Student: On the BrnT family toxin, our site mixes greasy side chains with charged ones. How can a helical minibinder cover such a surface without stranding polar groups away from water?

The target is: MTKIAFDASKRLTTLVERGLDMADAAEVFEGDHLTVEDDRFEYGESRYITVGFLAGWMVVLVWTPRGEACRIISMRKANDREQKAYAPRFR

The starting binder is: DEEEVQEDMMQLMKDEGLSKRVVRKAKKMVVNRLEASGATDPKELRRLMQKYWLEAIEIVKKLRAQ

Structure prediction before any mutation:
């Protein structure tokens, strides 16, 4: 079971602006997904990018480990280029 | 990684002829009301969000009719 954390205010803005609820991110990890570490910069923390699915939409999560939880930094729908690039990996 | 408005919301705003500035103000109003509600349950949040969006759109429509 994946524990999910997030900033409460960011959850609400993400829901209103994008129609995605960060609290549902566990669904993404429970289904088909691909994760890579984002180590291009010195963030002061480990960051990961996960591509997966929520309610039938391909979504992109950025997150960082926080103890036993994944703290969701951002959640958005994959754009057209990302969908074309990643869709074959999930057939 | 582009910011996306929900398709349903985008269509409603386009149908009402709302500018981007008006849409941003409506979004802020909805977010503020959701925060004030104290709701945390996903189903309740989506119910309230839909209600608050419709109310915000009605307010904007009345202002433009003046």

Tutor: We can compare variants, each against the best design so far, the incumbent. Every structure and binding effect here is computed, with nothing measured. The starting binder has no reliably predicted position on the target.

Student: What comes of E3→A with Q6→Y, in the binder's first helix, where there are no dependable contacts to compare?

Tutor: The pair is predicted to be beneficial and gives the new incumbent. A3 grazes target G19, while Y6 lies along target V16, E17, R18 and G19 and hydrogen bonds to the E17 backbone. The ring may help seat the helix, but the two changes cannot be credited separately.

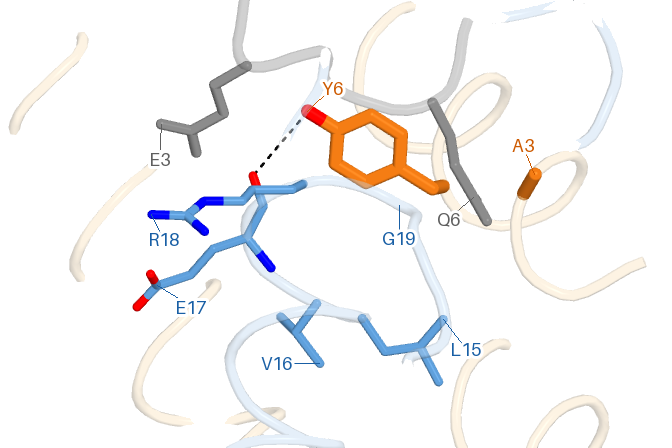
Q6→Y and E3→A beside target L15 to G19, with the old binder laid onto the new pose, old side chains gray, new ones orange and target residues blue. Each close-up shows one of several predicted models, with close polar atoms joined by dashes; the discussion ignores those that don't recur across predictions.

Student: L34, in the second helix, rests against target L12. What about L34→R?

Tutor: Predicted binding is greatly reduced, and the binder loses its defined placement. Arginine probably fits poorly because it brings a charge to a contact between hydrocarbon side chains. L34 stays.

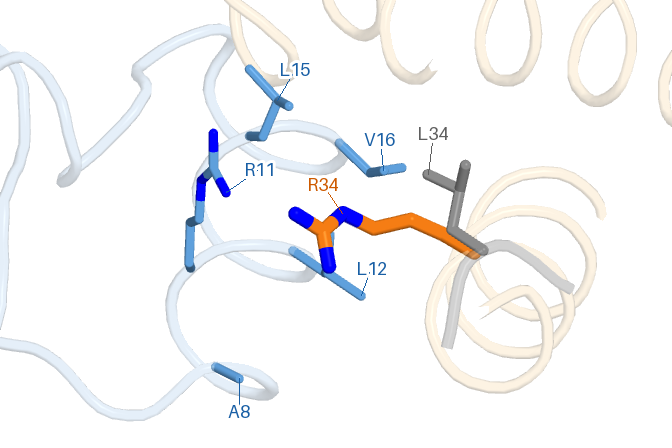
L34→R laid onto the earlier pose, near target R11, L12 and L15.

Student: And W53→V, where the third helix meets target V16?

Tutor: That is predicted to destabilize the complex severely, so it is dropped. No dependable arrangement emerges. Valine is hydrophobic too, but is presumably too short to reach as far as tryptophan.

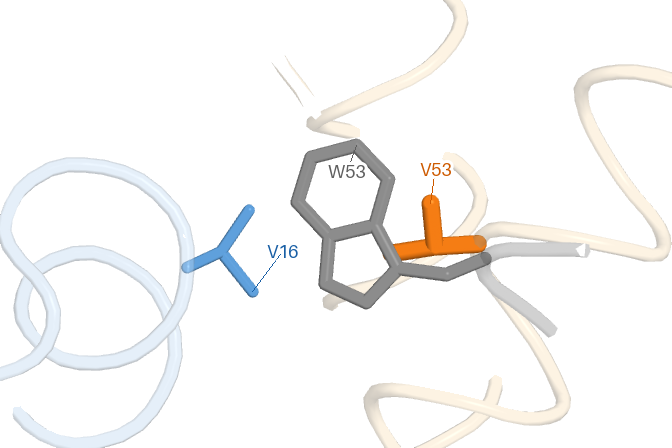
W53→V beside target V16.

Student: L45, also in the third helix, only brushes target R11 and L12. How does L45→V fare?

Tutor: It is predicted to bind far worse, with no settled pose, and leucine remains. Such light contacts hardly explain so large an effect. Valine's shorter, beta-branched side chain may disturb the helix or the binder's own packing.

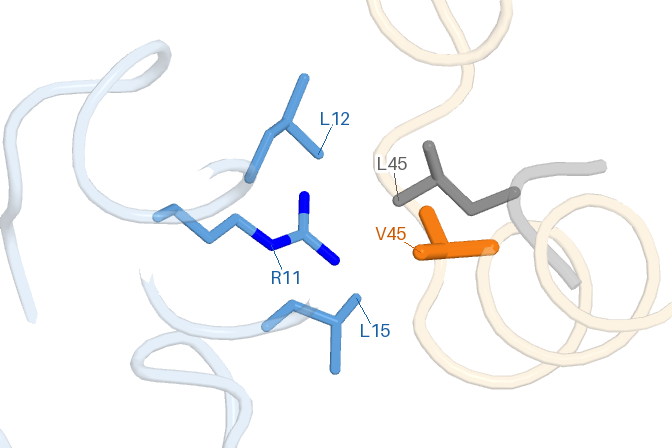
L45→V near target R11, L12 and L15.

Student: Take E2→M, Y6→N and L45→K together. E2 touches target L15 and sits near the like charge of D21, Y6 covers target V16 to G19, and L45 has its light contacts.

Tutor: The combination is predicted to be strongly deleterious and is discarded. Its placement is uncertain. Losing the ring or putting a charge at position 45 could be responsible, though no single change is isolated.

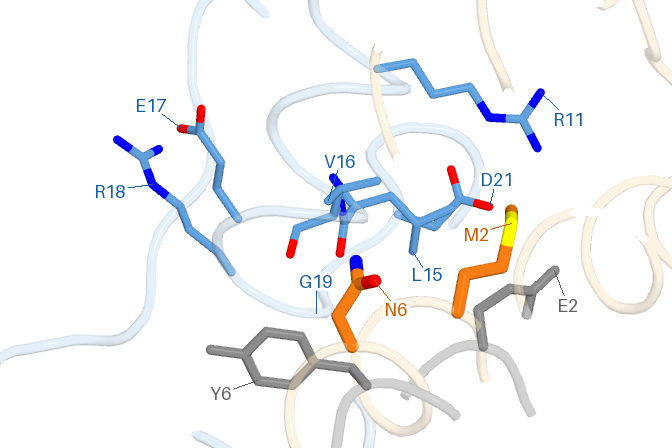
Y6→N and E2→M laid onto the earlier pose, near target L15 to G19 and D21.

Student: V30 in the second helix presses on target V16. What does V30→G do?

Tutor: Predicted binding falls sharply, so V30 is retained. The variant finds no clear seat. Glycine removes the side chain that covers V16 and also favors helices poorly, and either effect could matter.

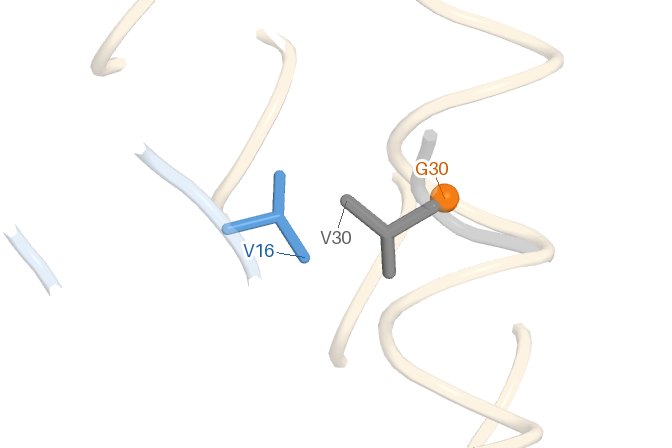
V30→G laid onto the earlier pose, beside target V16.

Student: What of A3→L, L34→F and E35→Q? A3 skims target G19, and both L34 and E35 contact target L12.

Tutor: Together they are predicted to destabilize the complex greatly, and the incumbent stands. There is no trustworthy geometry to inspect. Phenylalanine might crowd target L12, but the other changes may contribute.

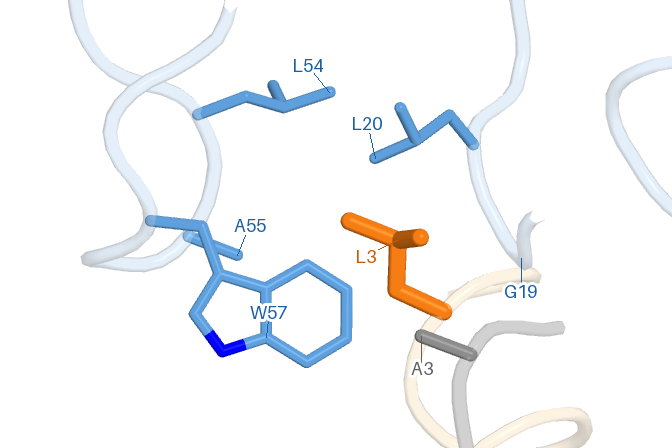
A3→L near target G19, L20, A55 and W57.

Student: Suppose the tryptophan against target V16 undergoes W53→Y.

Tutor: Predicted binding is improved, and this variant becomes the incumbent. Y53 still covers V16 and also hydrogen bonds to its backbone. Binder L45 gains contact with target L15, and binder M49 with V16. Tyrosine seems to keep the reach that valine lacks while adding a well-placed hydroxyl, perhaps letting the helix settle closer.

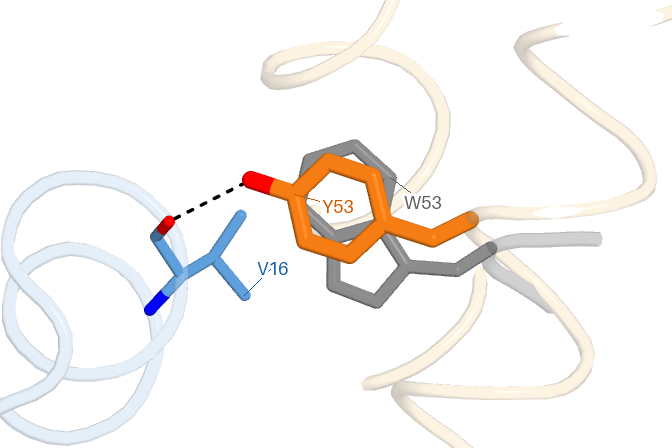
W53→Y beside target V16.

Student: K27 in the second helix lies against target V16 and E17, hydrogen bonding to the E17 backbone. What happens with K27→S?

Tutor: It is predicted to bind worse and is not kept. Serine only just reaches V16 and loses E17. Binder L34 gains contact with target L12, but that apparently cannot make up for so short a side chain.

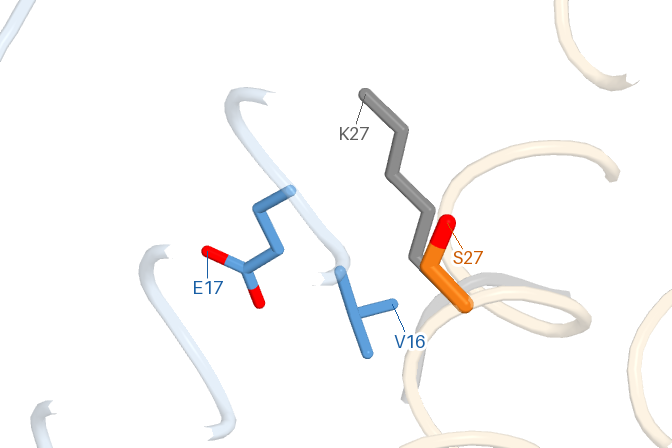
K27→S beside target V16 and E17.

Student: A3 has just its glancing contact with target G19. How about A3→M?

Tutor: The change is predicted to be neutral, so the incumbent holds. Methionine reaches target L20, W57 and K77, while binder K27 loses its hydrogen bond to the E17 backbone. The gain and the loss may cancel.

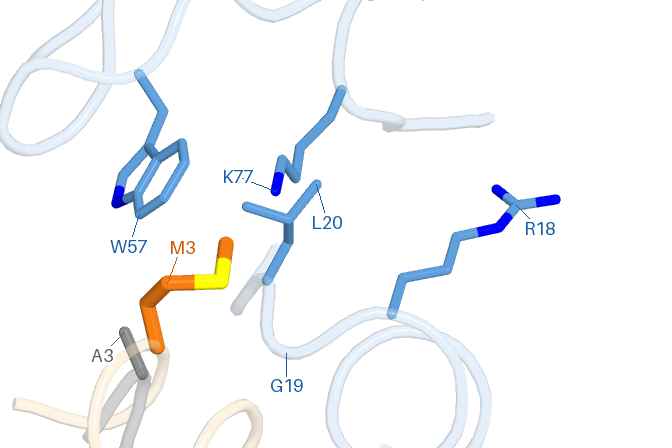
A3→M near target L20, W57 and K77.

Student: And A3→N, from that same alanine beside target G19?

Tutor: This is predicted to stabilize the complex and is carried forward. N3 leans on target W57. Binder E2 loses contact with target L15 but also leaves the vicinity of D21. Since methionine reaches W57 too without a predicted benefit, eased repulsion may be part of the reason, although E2 is now near another acid, target D24.

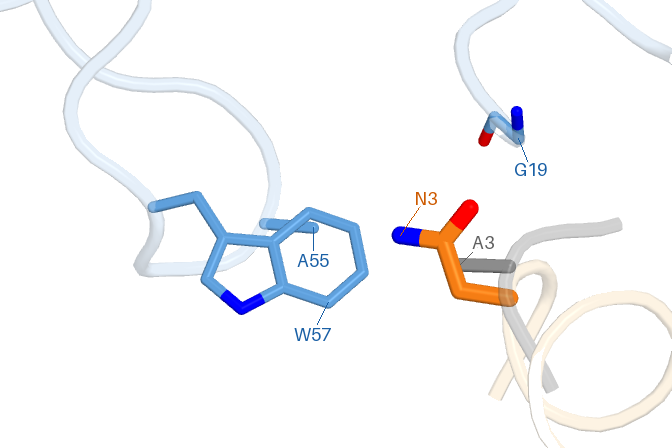
A3→N near target G19, A55 and W57.

Student: Consider E2→R, P42→E and Y53→F. E2 is near that acid, P42 in the third helix brushes target R11 and D21, and Y53 holds target V16.

Tutor: That set is predicted to bind much worse and is set aside. No reliable pose remains. Phenylalanine lacks the hydroxyl for the backbone hydrogen bond, and glutamate could repel target D21. Either might outweigh any help from arginine, but their effects are entangled.

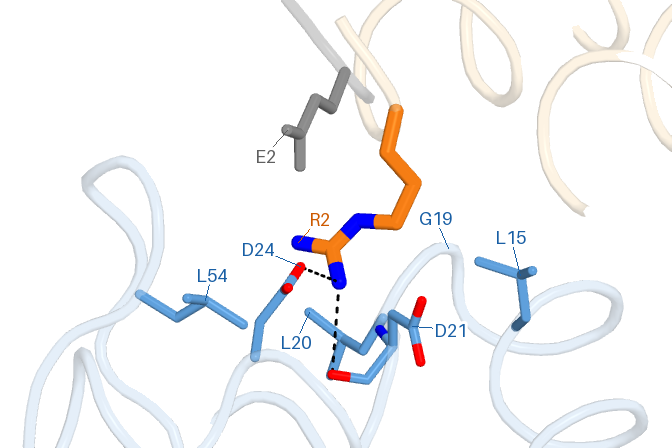
E2→R near target L15, D21 and D24.

Student: What about K27→Q, replacing the lysine that contacts target V16 and bonds to the E17 backbone?

Tutor: It is predicted to be beneficial, and Q27 joins the incumbent. Glutamine keeps contact with V16 and E17 without that hydrogen bond, and binder L34 gains contact with target L12. Serine also brings the L34 contact, so the likelier distinction is that glutamine is long enough to cover both target residues.

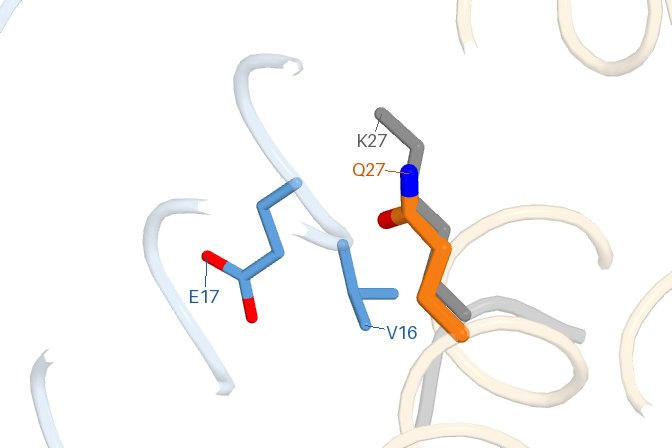
K27→Q beside target V16 and E17.

Student: How do Y6→Q, E35→A and P42→S fare? Y6 spans target V16 to G19 and bonds to the E17 backbone. E35 hydrogen bonds to target S9 and touches L12, and P42 grazes target R11 and D21.

Tutor: The variant is predicted to bind better and takes over as incumbent. Q6, the starting residue again, hydrogen bonds to the backbones of both V16 and E17 while contacting R18 and G19. A35 merely skims L12, and S42 hydrogen bonds to D21. Binder R46 now meets target L15 and bonds to the G19 backbone. These polar pairings plausibly outweigh the lost S9 bond, though credit belongs to the group.

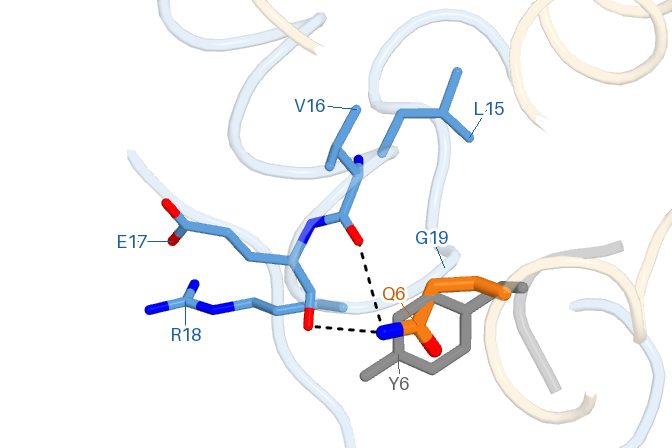
Y6→Q beside target L15 to G19.

Student: T40, in a binder loop, hydrogen bonds through its backbone to target R11. What follows from T40→I?

Tutor: Predicted binding is essentially unchanged, and threonine stays. Isoleucine makes the same bond, probably because a main-chain interaction depends little on this side chain.

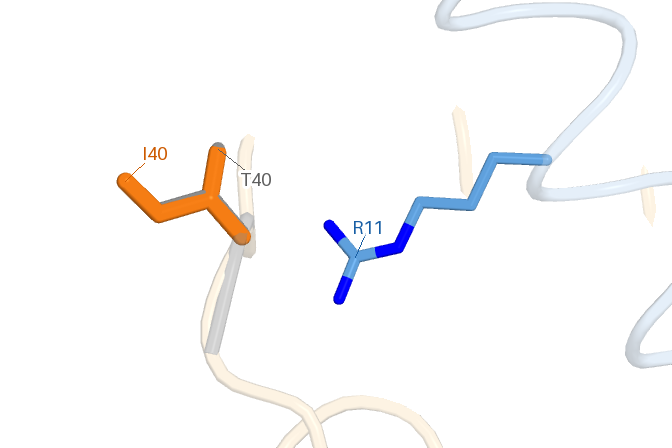
T40→I beside target R11.

Student: And Q6→Y with M49→A? Q6 bonds to the target backbone at V16 and E17, and M49 in the third helix covers target L15 and V16.

Tutor: The pair is predicted to be deleterious, so neither is adopted. Y6 keeps the E17 bond but not the V16 bond, and A49 makes no lasting contact. Binder L45 loses target L15, while binder N3 replaces binder E7 against target W57. A gap in the hydrophobic cover is a likely cost, but the missing hydrogen bond could matter as well.

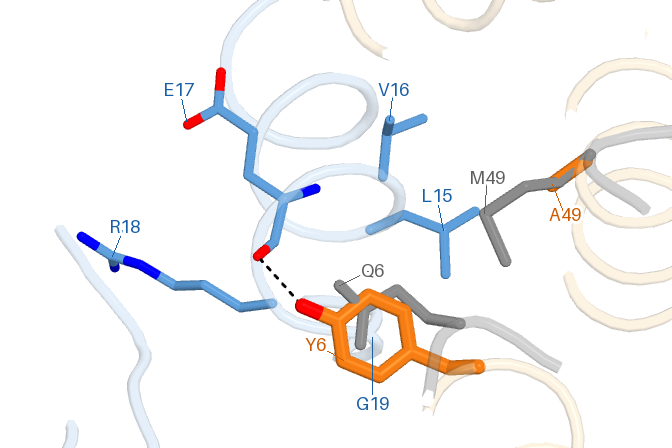
Q6→Y and M49→A near target L15 to G19.

Student: What if that glutamine undergoes Q6→H, alongside A26→V at a second-helix position with no persistent target contact?

Tutor: They are predicted to be neutral together, leaving the incumbent in place. H6 bonds to the target E17 backbone and lies along E17, R18 and G19, while V26 stays off the target. The V16 bond thus looks dispensable here, unless valine compensates indirectly. That hints at M49→A as the costlier change in the previous variant.

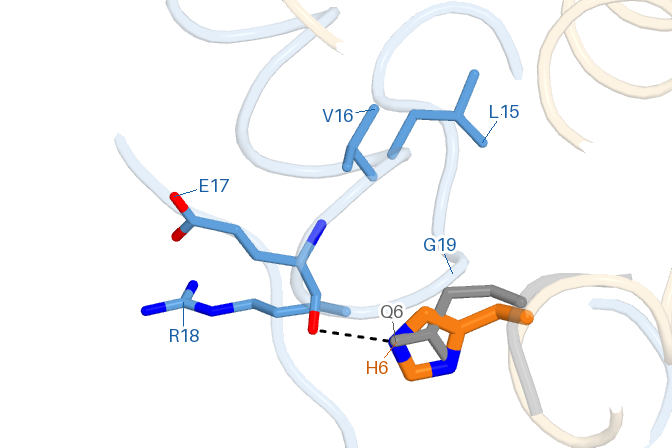
Q6→H beside target L15 to G19.

Student: S42 hydrogen bonds to target D21, and Y53 to the target V16 backbone. What do S42→K and Y53→W give?

Tutor: Predicted binding is reduced, and the variant is dropped. K42 forms salt bridges with target D21 and D24, but W53 touches V16 without a hydrogen bond. Binder Q6 loses its V16 bond, and binder R46 loses both target L15 and G19. Binder E2 returns to L15, close to both target acids. Exposed salt bridges probably cannot repay those losses, and the earlier single change already favors tyrosine over tryptophan.

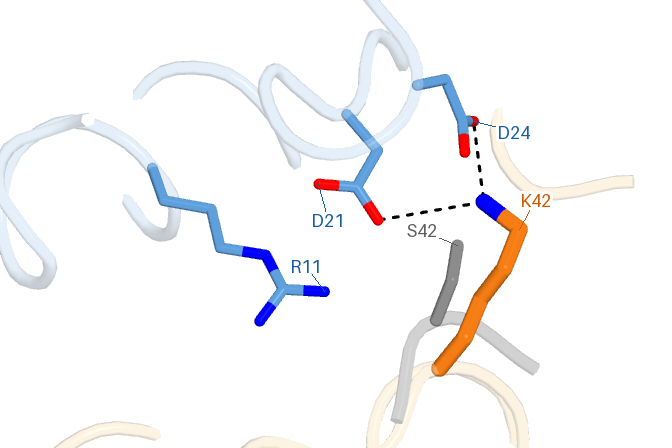
S42→K near target R11, D21 and D24.

Student: Which design ranks best overall?

Tutor: The incumbent formed by Y6→Q, E35→A and P42→S. It is predicted to bind far better than the start, with a confidently modelled interface. Its net changes are E3→N, K27→Q, E35→A, P42→S and W53→Y.

Its sequence is: DENEVQEDMMQLMKDEGLSKRVVRKAQKMVVNRLAASGATDSKELRRLMQKYYLEAIEIVKKLRAQ

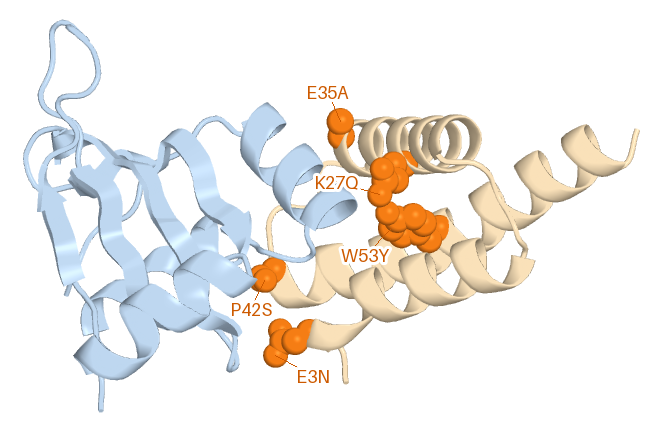
The whole final complex, with the target pale blue, the binder pale orange and side chains that differ from the start as orange spheres.

Student: So what does this target want from a binder?

Tutor: The predictions favor close hydrophobic cover of target L12, L15 and V16, supplied by binder V30, V31, L34, L45 and M49. Around that patch they favor hydrogen bonds to the target's backbone: Y53 to V16, Q6 to V16 and E17, and R46 to G19. Position 53 does best with a ring bearing a hydroxyl, while position 6 appears to accept histidine too.

At the rim, they favor uncharged polar side chains: a long one at 27, serine at 42 facing target D21, and asparagine at 3. In the final model N3 rests on target A55, while binder E7 contacts target W57 and pairs with K77. The binder's backbone at 40 holds target R11.

The predictions argue against shrinking positions 27, 30, 45 or 53, and probably 49, and against putting a charge at 34. They also caution against trading backbone hydrogen bonds and hydrophobic cover for salt bridges at the edge.